# Side-chain preferences at a nanobody interface with a histidine kinase

A phenylalanine in a surface loop of the target, a histidine kinase from Eubacteriales, lies where the nanobody's CDR1 and CDR3 meet. All structures and binding effects described here are computed, and none is measured.

Target sequence, possibly a single domain: MPGTKKVKELMVPVSEYPVVYNTDTLKDAIKILKNHIDENKGHRSVIVLKREGTEEKIAGLLTVGDILNAIKVKTMCKDDDGDFTMSWSRFYHVGSLCNIITKVGEAISPLVTEFVQSEQDVSDAIRILMTNDINILPVFEGGKLVGIIRAIDILDYIGDLL

Starting nanobody: QVQLVESGGGLVQAGGSLRLSCAASGFTFSKYQMHWYRQAPGKEREWVAAITSKGNLQHYADSVKGRFTISRDNAKNTVYLQMNSLKPEDTAVYYCNVLIFRGILEYSNYWGQGTQVTVSA

Here is the predicted structure of the unmutated complex.
């Protein structure tokens, strides 16, 4: 396997991601992500922005896993348990009300302090992903966030070489 | 208040060695990757080396691989760059860098003032 491929060659630039705001709801994020997937863009995450005065700054990342985890946690919320725990109607109603109005900012991915530089070898990224048991890394260039490299991007590259 | 202070720069002949140090304060040093960058006159700042928070992985730009070694001492809050087999092309101001994260993509970027390295032919 060639070990000279650079992270910047396999990363997804931040500009290609759909965006939401930290104050949007999970319902909003699901709609945006579904529309992005329907347009065959291939990305399964949204970048979360926050407004600071007249400027917008990146506040985080929201993956499909983050959304599902937030829905799962909220379906166990402190709602009235009622008599109909097995009812499909009650299940959908409780899940929908609890999960859909949660703010995106409350569901963003956990803090991860590992990252890679755009000029690093892909092998460096593989070692960091494996050592930390994570599937994505932010990519920096000159101290600025420029992209995200995912385990699946690396696998696609390896598959092309076989 | 985050502070990064580089030292150890100077004038050296080609083929020589220098060891740069960067003393860090104002954050939990052992939680963050540390990086070295350099900027030659008339050029953009370029990445040189990285070391993970635990010090177990080190990474280098192609131009310095095999000649430079990055290390850290978390007890002293210090990161080092051992530069061997120096070339005139290594002449630059060397900067220590840390990205401090408040979320996965939410960060603040901190630089030191830099230390000059001059390699004479």
């Amino acid at each position: 396997m060639p070990g000279t491929k650079k992270v910047k060659e396999l990363m997804v630039p931040v500009s290609e991601y759909p965006v939401v705001y930290n104050t949007d709801t999970l319902k909003d994020a699901i709609k945006i992500l579904k529309n992005h997937i329907d347009e065959n863009k291939g990305h399964r995450s949204v970048i979360v922005l926050k407004r600071e005065g007249t400027e917008e700054k990146i506040a985080g990342l929201l993956t499909v896993g983050d959304i599902l985890n937030a829905i799962k946690v909220k379906t166990m919320c402190k709602d009235d348990d009622g008599d109909f725990t097995m009812s499909w109607s009650r299940f959908y109603h409780v899940g929908s009300l609890c999960n859909i109005i949660t703010k995106v900012g409350e569901a963003i991915s956990p803090l991860v302090t590992e990252f890679v530089q755009s000029e690093q070898d892909v092998s460096d990224a593989i070692r960091i992903l494996m050592t930390n048991d994570i599937n994505i890394l932010p990519v920096f260039e000159g101290g600025k966030l420029v992209g995200i490299i995912r385990a699946i991007d690396i696998l696609d590259y390896i598959g092309d070489l076989l | 208040q985050v502070q990064l202070v580089e030292s150890g720069g100077g004038l050296v002949q080609a083929g020589g060695s220098l060891r740069l140090s960067c003393a860090a304060s104002g954050f939990t040093f052992s939680k963050y990757q540390m990086h070295w960058y350099r900027q030659a006159p008339g050029k953009e700042r370029e990445w040189v080396a990285a070391i993970t928070s635990k010090g177990n992985l080190q990474h280098y730009a192609d131009s310095v691989k095999g000649r430079f070694t990055i290390s850290r001492d978390n007890a002293k809050n210090t990161v080092y760059l051992q530069m061997n087999s120096l070339k005139p092309e290594d002449t630059a101001v060397y900067y220590c860098n840390v990205l401090i994260f408040r979320g996965i993509l939410e960060y603040s970027n901190y630089w030191g003032q830099g230390t000059q390295v001059t390699v004479s032919a």

Numbering is sequential along each chain, without an antibody scheme. The phenylalanine, target F115, contacts binder Q33, H35, L99 and F101. CDR3 continues across target strands bearing I58, F140 and L145, while CDR2 faces the helix bearing I128. Each variant mutates the running best, initially the starting nanobody.

(1) The complex bearing K31R, L99D and L105P is predicted to be far looser than with the running best. In CDR1, K31 only grazes target T113, whereas in CDR3, L99 covers target F115 and F140, and L105 sits among I58, L61, P138 and L145. The variant cannot be placed reliably. A carboxylate against aromatic rings or a proline constraining the loop could each be costly.

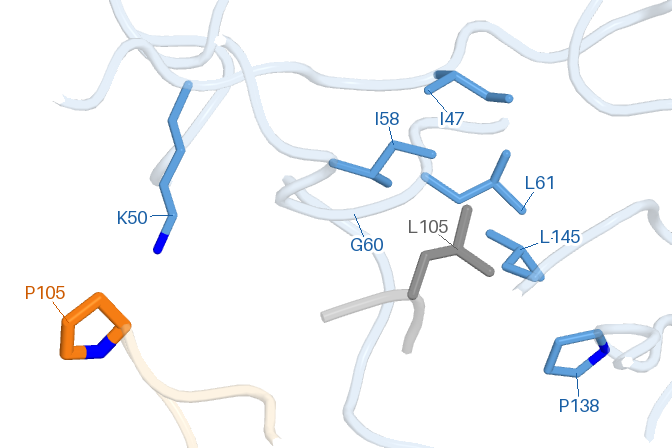
L105P overlaid on the earlier pose near target I58, L61 and L145, with the old side chain gray, the new one orange and target residues blue. Each close-up shows one of several predicted models, with close polar atoms joined by dashes; the text follows the consensus of the predictions, so the two can differ.

(2) Y107R is modelled as a strongly affinity-reducing change. The CDR3 tyrosine lies against target F140 and L145 and hydrogen-bonds to the L145 backbone. No dependable pose emerges with arginine, which can donate hydrogen bonds but probably makes a poor cover for these nonpolar residues.

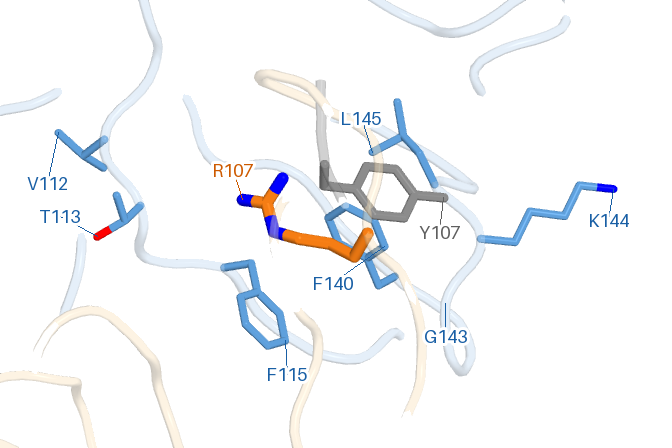
Y107R beside target F115, F140 and L145.

(3) Computed against the running best, L105V is negative for binding. The leucine reaches target I58, G60, L61, P138, L145 and I148. Valine's placement is uncertain, but it is shorter and branches nearer the backbone, suggesting that this pocket selects for shape as well as hydrophobicity.

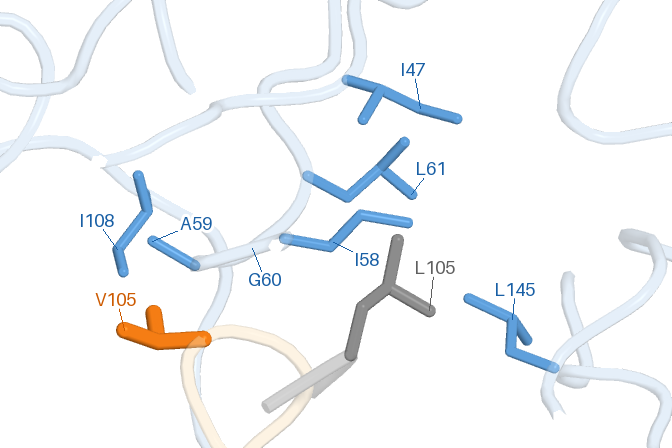
L105V overlaid on the earlier pose near target I58, L61 and L145.

(4) With F101H, the binder is expected to grip the target far less well. This CDR3 phenylalanine rests against target T113, F115 and F140. The variant has no trustworthy pose, though a smaller, more polar ring plausibly suits the aromatic patch poorly.

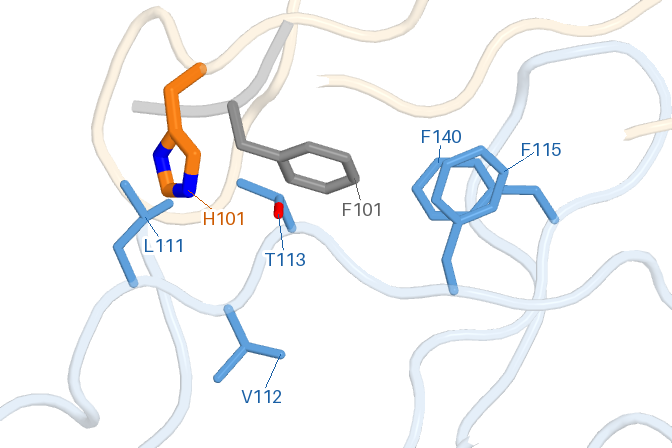
F101H overlaid on the earlier pose near target T113, F115 and F140.

(5) H59Y can be called neutral for predicted binding. In CDR2, tyrosine keeps the histidine's contacts with target Q120, D124 and I128 but drops the hydrogen bond to Q120, and binder L57 loses contact with I128. Either ring appears acceptable here, and histidine stays.

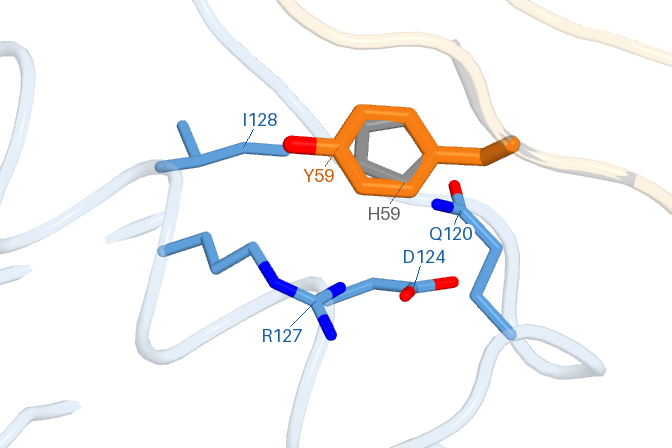
H59Y beside target Q120, D124, R127 and I128.

(6) The complex bearing L105T is predicted to be far looser than with the running best. The leucine's contacts around target I58 and L145 give way to an unresolved pose. Threonine resembles valine in shape, so its hydroxyl may add a polarity penalty to the loss of reach.

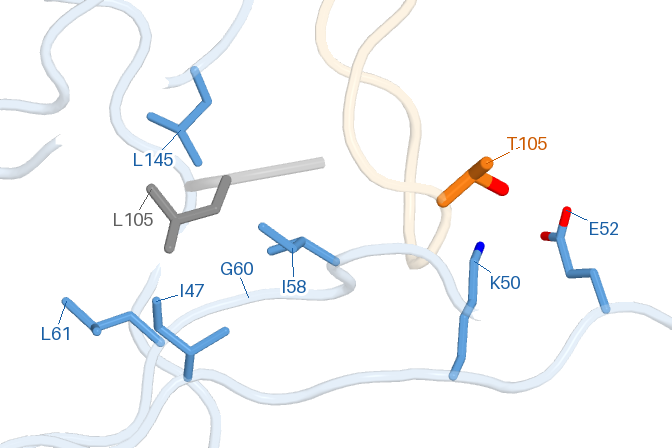
L105T overlaid on the earlier pose near target I58, L61 and L145.

(7) I104G is modelled as an affinity-enhancing change. The CDR3 isoleucine contacts target G60, L61, S109, V112 and I136, whereas glycine merely skims the surface. Neighbouring binder L105 loses contact with target L61 but gains a backbone hydrogen bond with A59. Removing bulk may let the loop settle against that strand. I104G is carried forward.

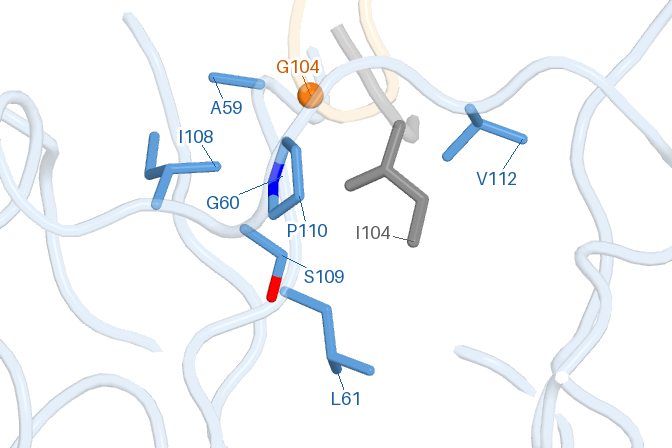
I104G beside target A59, G60, L61, S109 and V112.

(8) Computed against the running best, N56S, E106F and Y107W together are strongly negative for binding. N56 in CDR2 has little contact, but in CDR3, E106 forms a salt bridge with target K50 and Y107 covers F140 and L145. With no reliable pose, lost charge pairing and crowding by larger rings remain possibilities that cannot be separated.

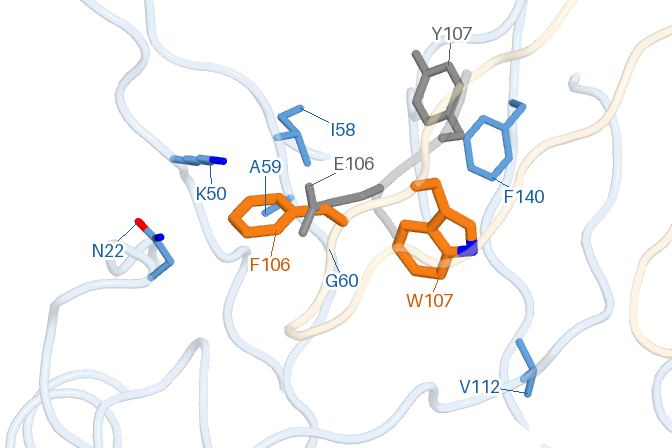
Y107W and E106F near target K50, A59 and F140.

(9) With E106Y, the binder is expected to grip the target less well. Tyrosine hydrogen-bonds to target E52, contacts K57 and pairs with A59 through its backbone. These gains, and relief from the like charge of E52, apparently fail to repay the lost salt bridge with K50.

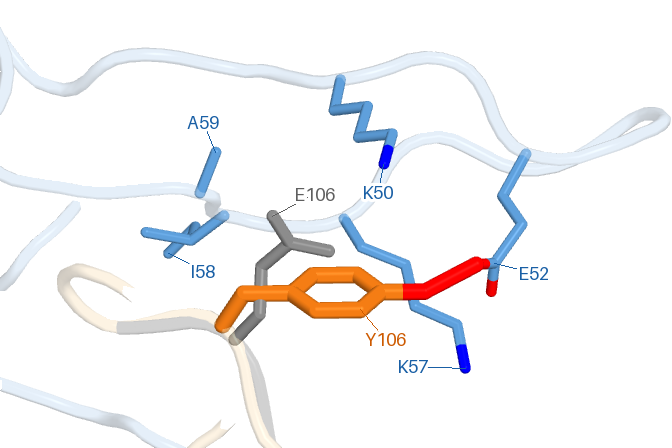
E106Y beside target K50, E52, K57 and A59.

(10) S53I counts as neutral for predicted binding. The CDR2 serine scarcely reaches target E114, while isoleucine lies against both T113 and E114. The added contact brings no evident benefit, and the running best keeps serine.

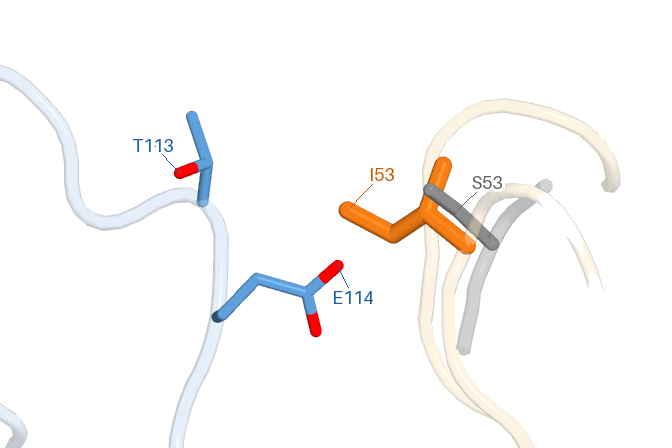
S53I beside target T113 and E114.

(11) The complex bearing H35R is predicted to be looser than with the running best. Like the CDR1 histidine, arginine contacts target F115 and hydrogen-bonds to Q117. It adds a bond to the target G142 backbone but loses the ring's packing against Q117. That loss, or the cost of partly burying a charge, may outweigh the new bonding.

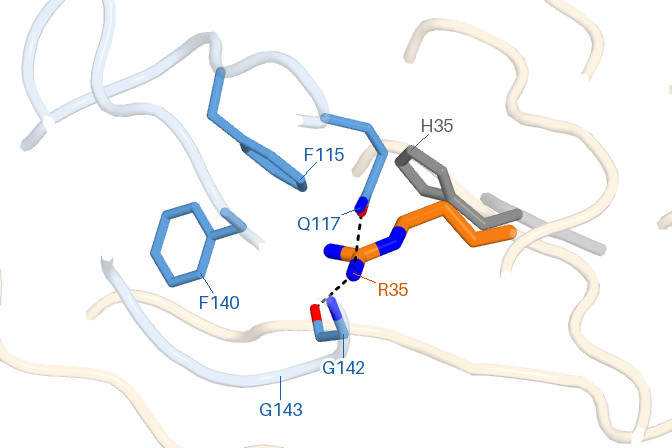
H35R beside target F115, Q117 and G142.

(12) R102S is modelled as an affinity-neutral change. At this CDR3 position, both side chains only brush target L111, so neither length nor charge seems to matter much. Arginine is retained.

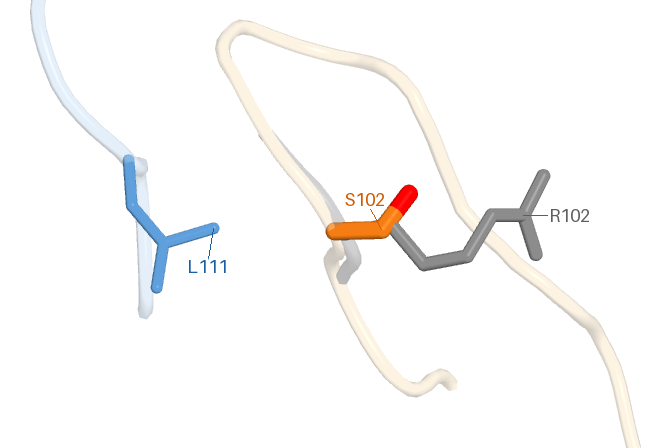
R102S beside target L111.

(13) Computed against the running best, Q33R, E106V and N109V together are strongly negative for binding. In the running best, Q33 hydrogen-bonds to target E114 and the F115 backbone, binder E106 pairs with target K50, and CDR3 N109 touches target G143. The variant's pose is uncertain. Disrupted polar pairing is a plausible cause, but no single mutation can be blamed.

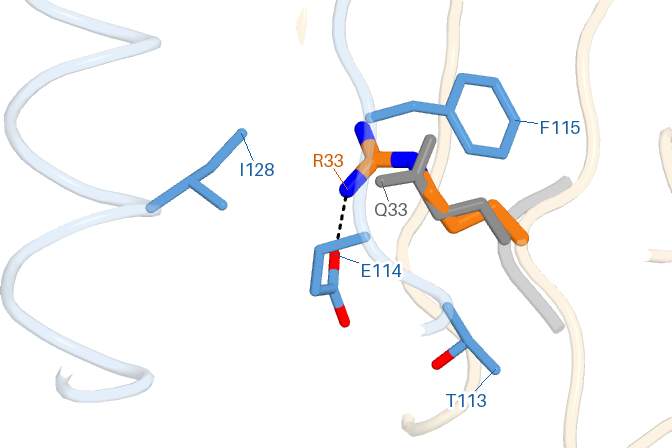
Q33R beside target T113, E114 and F115.

(14) With F101L, the binder is expected to hold the target less firmly. Phenylalanine here contacts target V112, F115 and F140, whereas leucine reaches only T113. Taken with F101H, this suggests a need for a side chain that is both aromatic and nonpolar.

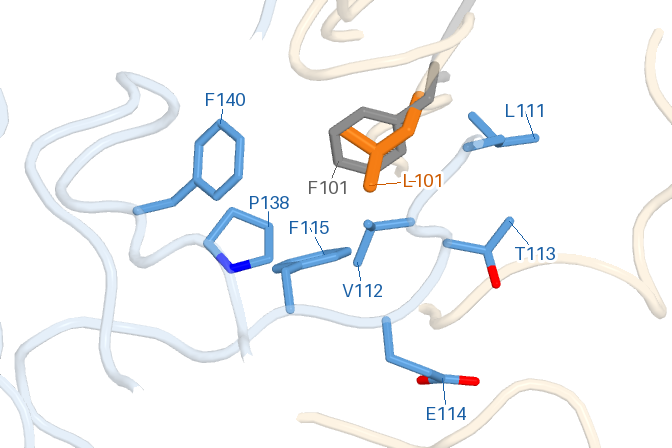
F101L beside target V112, T113, F115 and F140.

(15) The combination of M34F, G55D and L99V is a winner for predicted binding. Position 34 in CDR1 has no steady target contact before or after, D55 in CDR2 newly touches target T131, and V99 keeps the leucine's contacts with target F115 and F140. Binder S53 gains a hydrogen bond to target E114, and binder E106 a backbone bond with target A59. The credit cannot be divided, and all three mutations are carried forward.

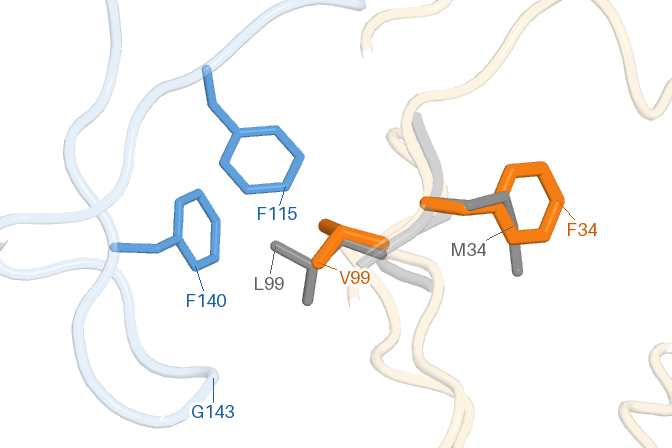
L99V and M34F with target F115, F140 and G143.

(16) The complex bearing S53I is now predicted to be tighter than with the running best. Serine's hydrogen bond to target E114 gives way to one from the isoleucine backbone, while the side chain rests on T113 and E114. Binder K54 also gains contact with target T131 and a bond to its backbone. Since S53I is neutral in variant 10, the intervening mutations may position CDR2 to benefit from it. It is carried forward.

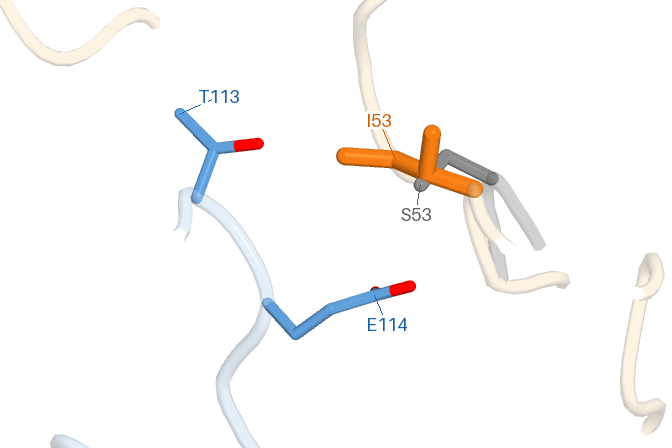
S53I with target T113 and E114.

(17) L57H, G104R and Y107D together are modelled as strongly affinity-reducing. L57 in CDR2 contacts target R127 and I128, binder G104 skims target A59 and G60, and binder Y107 covers target F140 and L145. No credible pose results. Restored bulk at 104 and a charge at 107 are both suspect given earlier variants, although neither is isolated here.

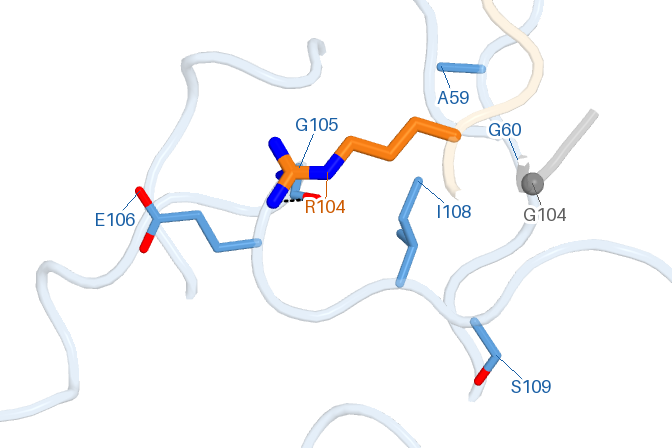
G104R near target A59, G60, I108 and S109.

(18) N109A can be called neutral for predicted binding. Alanine touches target G143 as asparagine does, suggesting that the amide is dispensable. The running best is unchanged.

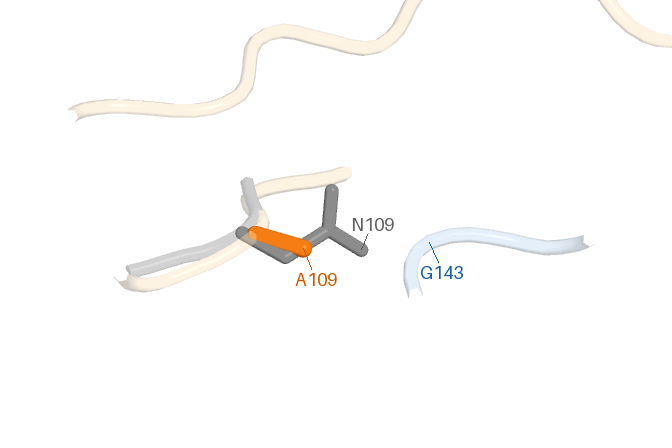
N109A beside target G143.

The best design overall is variant 16, which carries M34F, S53I, G55D, L99V and I104G. It is predicted to bind far better than the starting nanobody, and its interface is modelled with confidence.

Final nanobody: QVQLVESGGGLVQAGGSLRLSCAASGFTFSKYQFHWYRQAPGKEREWVAAITIKDNLQHYADSVKGRFTISRDNAKNTVYLQMNSLKPEDTAVYYCNVVIFRGGLEYSNYWGQGTQVTVSA

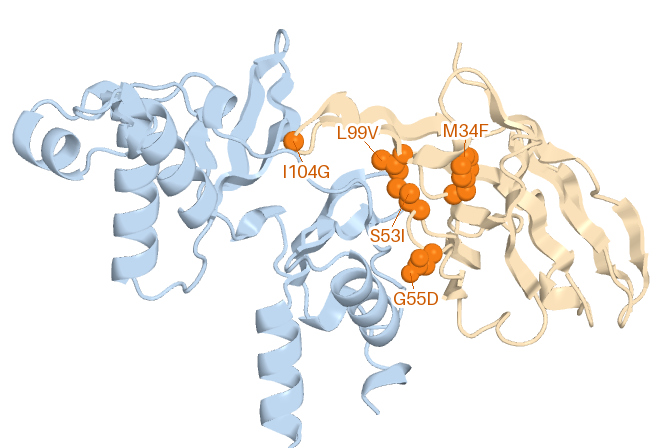
The final complex, with the target pale blue, the binder pale orange and side chains that differ from the start shown as orange spheres.

The predictions favor a binder whose CDR3 covers the target's nonpolar surface with well-fitted side chains: phenylalanine at 101 against target F115 and F140, leucine at 105 in the pocket around I58 and P138, and tyrosine at 107 against F140 and L145. They also favor glycine at 104, which seems to permit backbone pairing with target A59, and glutamate at 106 opposite target K50. Leucine or valine serves at 99, and histidine is preferred to arginine at 35. Isoleucine at 53 helps once binder F34, D55 and V99 are present, while positions 59, 102 and 109 tolerate the replacements tried.

The changes to avoid, on these predictions, are shortening the side chain at 105, replacing the rings at 101 or 107 with aliphatic, more polar or charged groups, and trading the salt bridge at 106 for extra surface contact.